# A helical minibinder against a Bacteroidota peptidase A2 domain

Asp39 of the target, a peptidase A2 domain-containing protein from a Bacteroidota bacterium, begins an Asp-Thr-Gly motif, the signature of aspartic proteases. Around it lay the binding site, which included a helix bearing His105, Ile106, Thr109, Tyr110 and Ile113, and a stretch from Ile16 to His22. The structures and affinities described here were all predicted, and no experiment stands behind them.

Target sequence: MPKATSIKIPITIENIDGDGYHLFMEIKIGRKKLRALVDTGASKSVIGKESISKLKGVESVSESESQAKGIGEQMLDTTIARINKLKMGTAELRNLHVGVLDLSHIRSTYKSIGIDPFTIIIGGDVLAHFGAVINYKKSWIQITVCP

Starting binder, 76 residues: GDEELRRIFANDPARSREYVRQVLIAKGVIPPTTEPEVERKVDRYHKIMSQQVEGYGDNFSKARQSFLILIRLFQQ

Modelled complex:
Amino acid sequence: MPKATSIKIPITIENIDGDGYHLFMEIKIGRKKLRALVDTGASKSVIGKESISKLKGVESVSESESQAKGIGEQMLDTTIARINKLKMGTAELRNLHVGVLDLSHIRSTYKSIGIDPFTIIIGGDVLAHFGAVINYKKSWIQITVCP
Amino acid sequence: GDEELRRIFANDPARSREYVRQVLIAKGVIPPTTEPEVERKVDRYHKIMSQQVEGYGDNFSKARQSFLILIRLFQQ
Repeated sequence: MPKATSIKIPITIENIDGDGYHLFMEIKIGRKKLRALVDTGASKSVIGKESISKLKGVESVSESESQAKGIGEQMLDTTIARINKLKMGTAELRNLHVGVLDLSHIRSTYKSIGIDPFTIIIGGDVLAHFGAVINYKKSWIQITVCP
Repeated sequence: GDEELRRIFANDPARSREYVRQVLIAKGVIPPTTEPEVERKVDRYHKIMSQQVEGYGDNFSKARQSFLILIRLFQQ
């Protein structure tokens, strides 16, 4: 009987001058370790357009305006990419479809306030898939993996 | 519209600051008061949006979308 397992992934919680709590974790695409922002307010995960060329296993698939709506206003010129394999701790997610946005100026804003910028936003699609539980006290996100 | 707002961000810091205040009020980030902490937030987000406008050049629509995303991310 394959059993579900629970994995705790460390998160860094940043609060700068009372401007909310910014949750970051490490993920991997290919051999690259990347900083991900955890965003429960996004229905779809997104990756920075400016980061794709530096990654193996991320391919543009199609354009879809409606799929990017969950992270703000309707976004024009939205592209969908497929991430062949994304790792969160020891868990893997294959063929993940994410929105592609130009995050360069958002990333520059984070850098300007002293926070290392992120490459990808992990949204509700991934969080719900893994049944994620955010533990602010312990600074981890707990996910459930079903074999 | 967007061209007028772009010109305001380029040339009129008082009006662009008031635009940012109204966006923050509409998004529930600040109350419609002038307390010092509110003014500090308006100044901070005005700087942030001005950076988005500068970064996107003549594409104000993308600058606004980027700013609205930042507001939501900062309210987590």

The binder engaged this site mainly through its third and fourth helices. Each mutant was made from, and compared with, the best design so far, called the reference. Initially, this was the starting binder.

## Ser66Asn + Arg72Pro

In the binder's fourth helix, Ser66 grazed target Ile106, and Arg72 formed a salt bridge with target Asp39. The mutant's predicted affinity was far lower, and it could not be placed reliably on the target. Proline removes the charge and disrupts helical hydrogen bonding, making it the likelier cause, although Asn66 may have contributed.

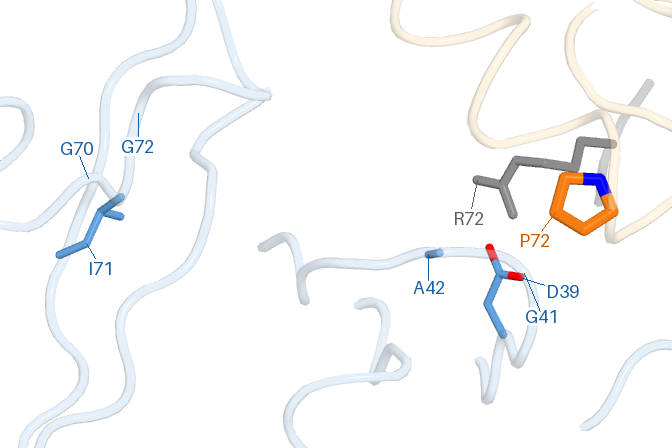
Arg72Pro near target Asp39 and Gly41, with the old side chain gray, the new one orange and target residues blue. These views use one predicted model apiece and draw its polar contacts as dashes; some don't hold up in repeat predictions, and the text doesn't count them.

## Leu73Met

Binder Leu73, also in the fourth helix, rested against target Leu37 and Asp39. Methionine lowered the predicted affinity. It reached target Leu37, Tyr110, Phe118 and Ile121, and its backbone hydrogen-bonded to His22. These added contacts did not explain the loss, though leucine's shape may simply have suited the pocket better.

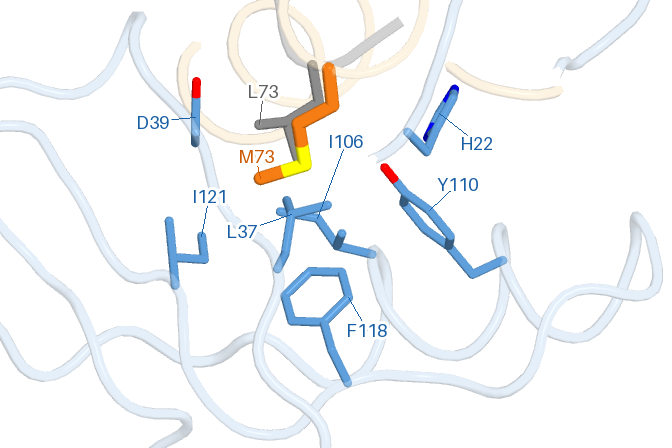
Leu73Met among target His22, Leu37, Asp39, Tyr110, Phe118 and Ile121.

## Lys62Ala + Gln76Phe

Binder Lys62 brushed target Asp77, while the terminal Gln76 hydrogen-bonded to the backbones of target Tyr21 and Val38 and lay against Asp39. Predicted affinity was essentially unchanged. The binder shifted, leaving Ala62 only lightly touching target Thr78 and Leu101, and Phe76 skimming Thr109. Gln76's original bonds therefore seemed dispensable, at least in this altered pose.

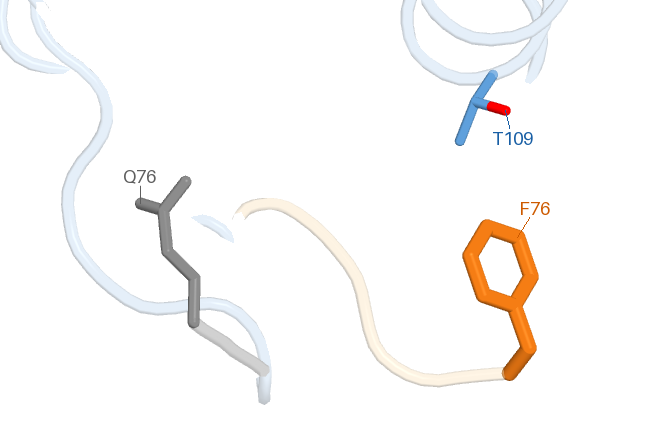
Gln76Phe near target Thr109, with the old binder laid onto the new pose.

## Leu73Ile

This mutation replaced the binder leucine beside target Leu37 and Asp39 with its isomer. Predicted affinity fell. Ile73 met target Leu37 and Tyr110, and binder Gln65 lost its hydrogen bond to the backbone of target Gln74. Together with the methionine result, this suggested that hydrophobicity alone was insufficient and that leucine's particular branching mattered.

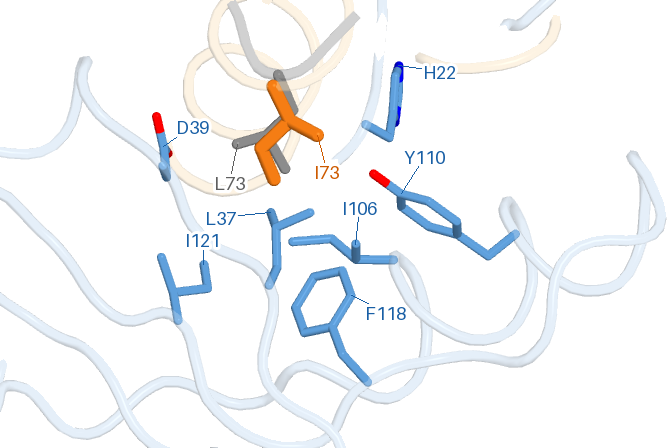
Leu73Ile among target His22, Leu37, Asp39 and Tyr110.

## Phe74Ile

Near the end of the binder's fourth helix, Phe74 nestled against target His22, Tyr110 and Ile113 and made a backbone hydrogen bond with Gly20. With isoleucine, predicted affinity dropped sharply, and no dependable binding mode emerged. A shorter, branched side chain probably could not reproduce the phenyl ring's fit among these residues.

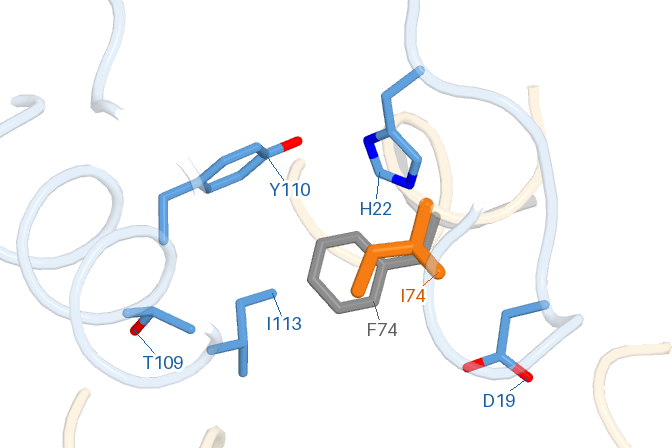
Phe74Ile beside target His22, Tyr110 and Ile113.

## Arg40Phe + Arg72Ala

Binder Arg40, in the third helix, had no persistent target contact, whereas Arg72 paired with target Asp39. The mutant had lower predicted affinity. Phe40 also stayed clear of the target, and Ala72 only grazed target Ile71 and Gly72. Hydrogen bonds from binder Tyr56 and Gln65 disappeared too. Losing the salt bridge was the plausible cause, though the mutations were not separated.

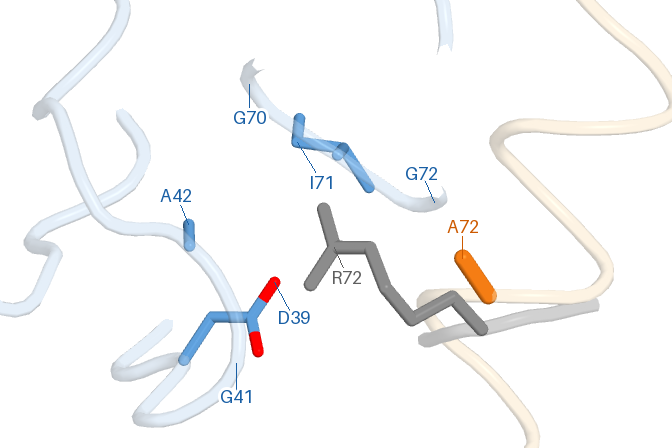
Arg72Ala near target Asp39, Gly41, Ile71 and Gly72.

## Phe74Tyr

Here a hydroxyl was added to the binder ring that lay against target His22, Tyr110 and Ile113. Predicted affinity was much lower, and the binder's placement became uncertain. The pocket may have lacked room or a polar partner for the hydroxyl. Like isoleucine, tyrosine pointed to a close match with phenylalanine itself.

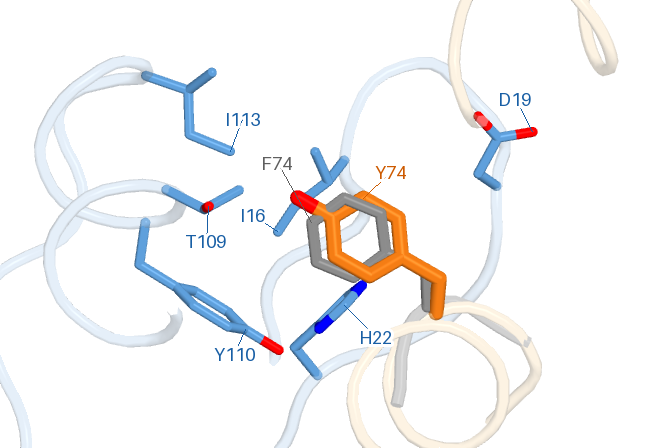
Phe74Tyr beside target Ile16, His22, Tyr110 and Ile113.

## Lys62Ser + Gln65Asn

In the binder's fourth helix, Lys62 lightly touched target Asp77, and Gln65 hydrogen-bonded to the backbone of target Gln74. Shortening both left predicted affinity about the same. Ser62 made no lasting contact, and Asn65 merely brushed target Gly72, Met75 and Leu76. Either the lost bond was worth little, or new packing by binder Ser66, Arg72 and Leu73 offset it.

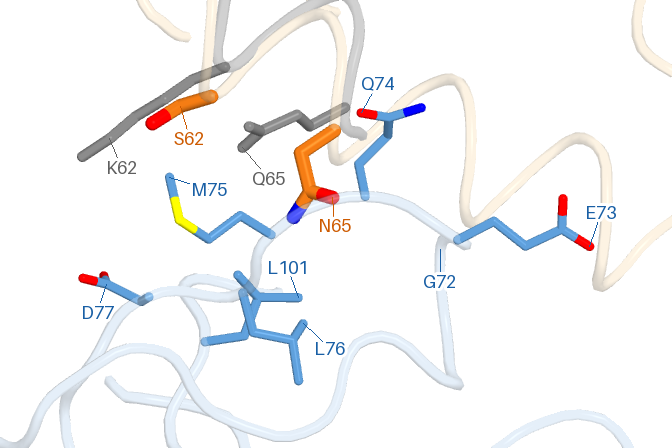
Lys62Ser + Gln65Asn near target Gly72, Gln74, Met75, Leu76 and Asp77.

## Ile69Leu + Leu70Pro

Binder Ile69 lay against target Ile71 and Ile106, and Leu70 against target Ile106, Thr109 and Tyr110. A steep fall in predicted affinity followed, with no trustworthy model of the complex. Proline probably distorted the fourth helix while removing a central hydrophobic side chain, so this pair revealed little about Leu69.

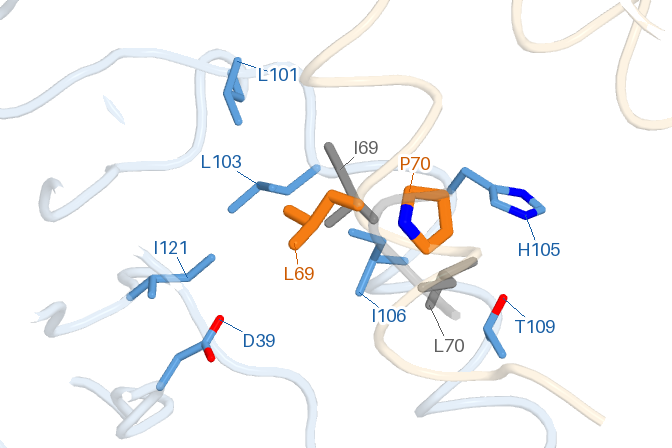
Ile69Leu + Leu70Pro near target His105, Ile106 and Thr109.

## Gln22Asn + Ile71Leu

Neither Gln22, in the binder's second helix, nor Ile71, in its fourth, touched the target consistently. Predicted affinity was higher, and the mutant became the reference. The new residues also stayed off the target, and binder Gln76 lost its hydrogen bond to target Val38, so contacts did not account for the gain. Leucine's greater helix propensity may have helped, but neither mutation was tested alone.

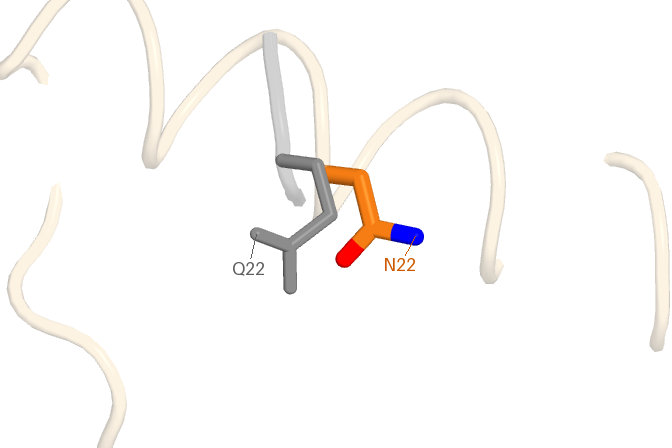
Gln22Asn, with no target residue close enough to be drawn.

## Gln52Tyr

From the binder's third helix, Gln52 leaned on target His105 and hydrogen-bonded to Thr109. Tyrosine raised the predicted affinity and was carried into the new reference. It preserved both interactions, reached target Ile106 and added a hydrogen bond to the backbone of His105, while binder Gly55 lost its bond to that histidine. A ring bearing a hydroxyl apparently suited this partly greasy, partly polar helix face.

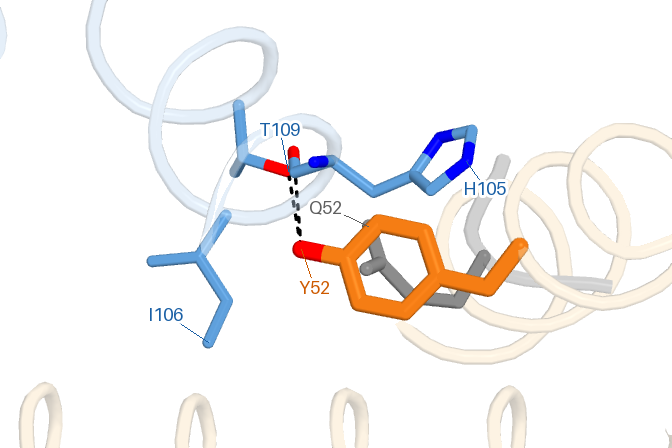
Gln52Tyr against target His105, Ile106 and Thr109.

## Tyr45Asn + Arg72Ile

In the reference, Tyr45 of the third helix hydrogen-bonded to target Asp19. Binder Arg72 paired with target Asp39 and both touched and hydrogen-bonded to Gly41. Predicted affinity was far lower for the mutant, whose position on the target could not be established. Removing partners for two aspartates offered a likely explanation, but each mutation's share was unknown.

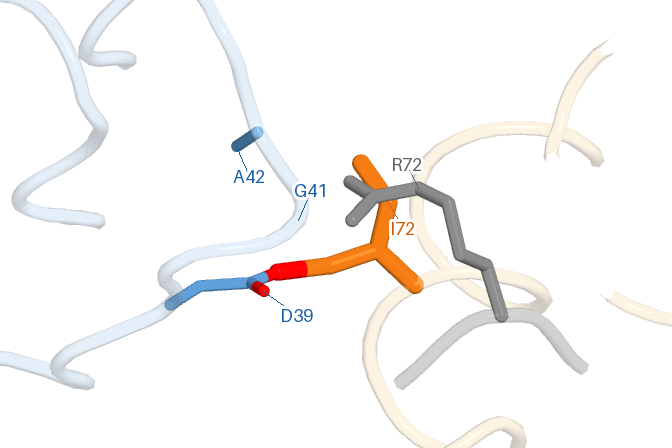
Arg72Ile near target Asp39, Gly41 and Ala42.

## Tyr52Trp + Ser66Ala

Binder Tyr52 covered target His105 and Ile106, with hydrogen bonds to the His105 backbone and Thr109, while binder Ser66 sat against Ile106. These mutations greatly reduced predicted affinity. Trp52 retained the packing but neither hydrogen bond, and Ala66 scarcely reached Ile106. Tyrosine's hydroxyl probably mattered more than aromatic bulk, although alanine may also have been costly.

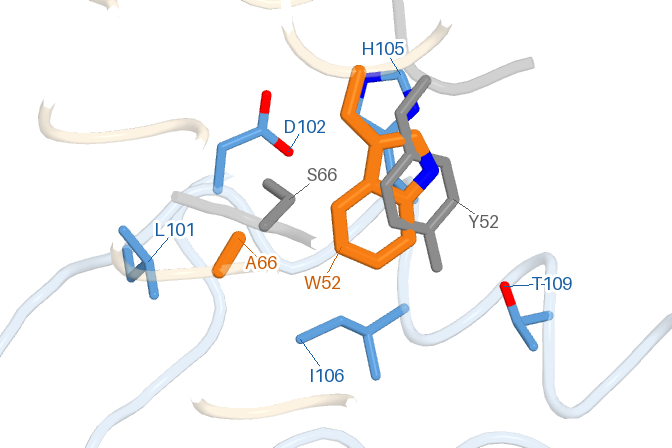
Tyr52Trp + Ser66Ala near target Asp102, His105, Ile106 and Thr109.

## Gly55Ser + Arg72Phe

Gly55, in the binder's third helix, skimmed target His105, and binder Arg72 engaged target Asp39 and Gly41. Predicted affinity was much lower. Phe72 lay against target Gly41, Ile71 and Gly72, but could not replace the salt bridge. Ser55 pressed on His105, while binder Tyr52 lost contact with Ile106 and Tyr56 with Asp102. Both the missing charge and crowding by serine may have contributed.

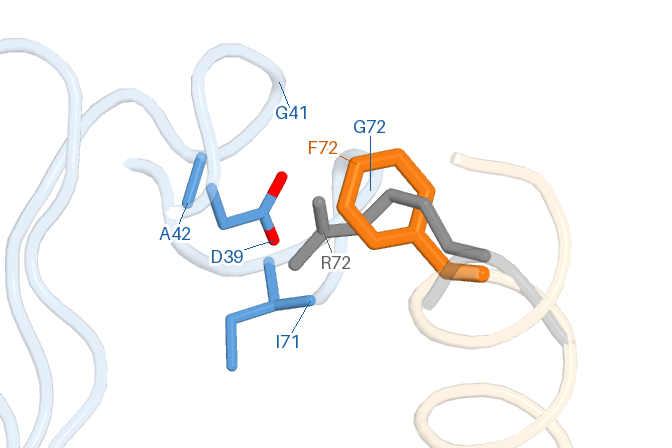
Arg72Phe near target Asp39, Gly41, Ile71 and Gly72.

## Ser66Tyr + Ile69Leu

Binder Ser66 and Ile69, a helical turn apart, both contacted target Ile106. The mutant showed higher predicted affinity and became the reference. Leu69 stayed against Ile106, while Tyr66 extended to target Leu101 and Asp102 and hydrogen-bonded to the Asp102 backbone. Binder Tyr56 gave up its packing against Asp102, and Gln76 a hydrogen bond to Asp39. Tyrosine's longer reach was the more evident explanation, though Leu69 could have shared the credit.

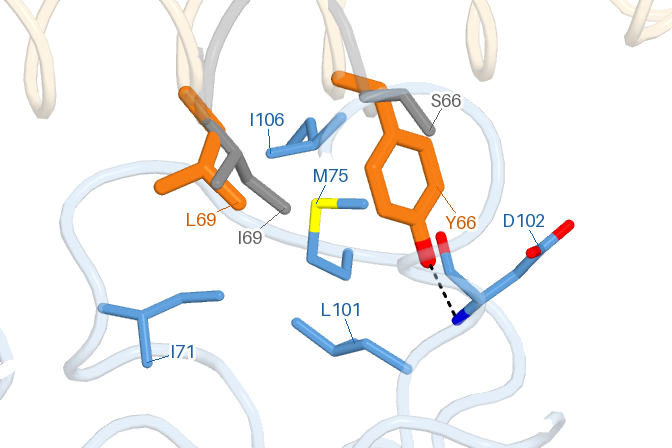
Ser66Tyr + Ile69Leu near target Leu101, Asp102 and Ile106.

## Gln75Thr

At the end of the binder's fourth helix, Gln75 made only glancing contact with target Asp19 and Gly20. Threonine made no appreciable difference to predicted affinity and was not retained. It touched the same residues just as lightly, consistent with a peripheral position.

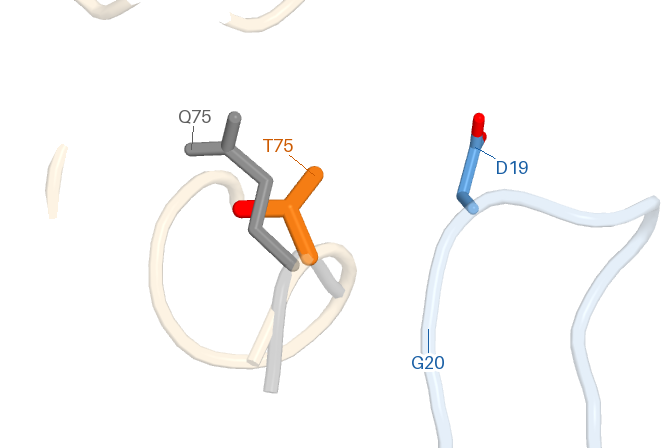
Gln75Thr near target Asp19 and Gly20.

## The resulting design

The best design carried Gln22Asn + Gln52Tyr + Ser66Tyr + Ile69Leu + Ile71Leu. Its interface was modelled with confidence, and its predicted affinity was far higher than the starting binder's.

Final sequence: GDEELRRIFANDPARSREYVRNVLIAKGVIPPTTEPEVERKVDRYHKIMSQYVEGYGDNFSKARQYFLLLLRLFQQ

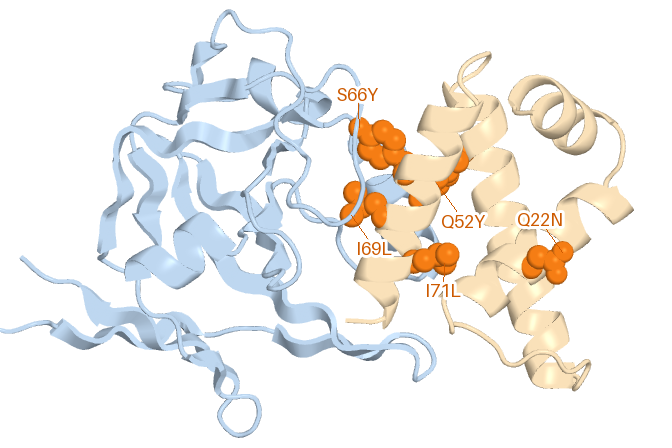
The final complex, with the target pale blue, the binder pale orange and side chains that differ from the start as orange spheres.

## What the predictions favored

The predictions favored a binder whose fourth helix presented Arg72 to target Asp39, Leu73 to Leu37, and Phe74 to the pocket lined by Ile16, His22, Tyr110 and Ile113. Binder Leu69 and Leu70 supplied hydrophobic cover for target Ile106. Tyrosines at binder positions 52 and 66 combined packing with hydrogen bonds, to target His105 and Thr109 and to Asp102 respectively, and Tyr56 also bonded to the Asp102 backbone. Binder Lys41, Arg44 and Tyr45 complemented acidic target Asp17 and Asp19, although their individual contributions were never isolated. Binder positions 62, 65, 75 and 76 tolerated the substitutions tried.

The changes to avoid were proline within the fourth helix and even conservative replacements of Leu73 or Phe74. Every mutant lacking Arg72 also had lower predicted affinity, as did the one with tryptophan at 52, though each carried a second mutation. Overall, the models favored a positive charge beside Asp39, closely fitted hydrophobic side chains next to it, and hydroxyl-bearing rings along the target's Leu101 to Thr109 segment.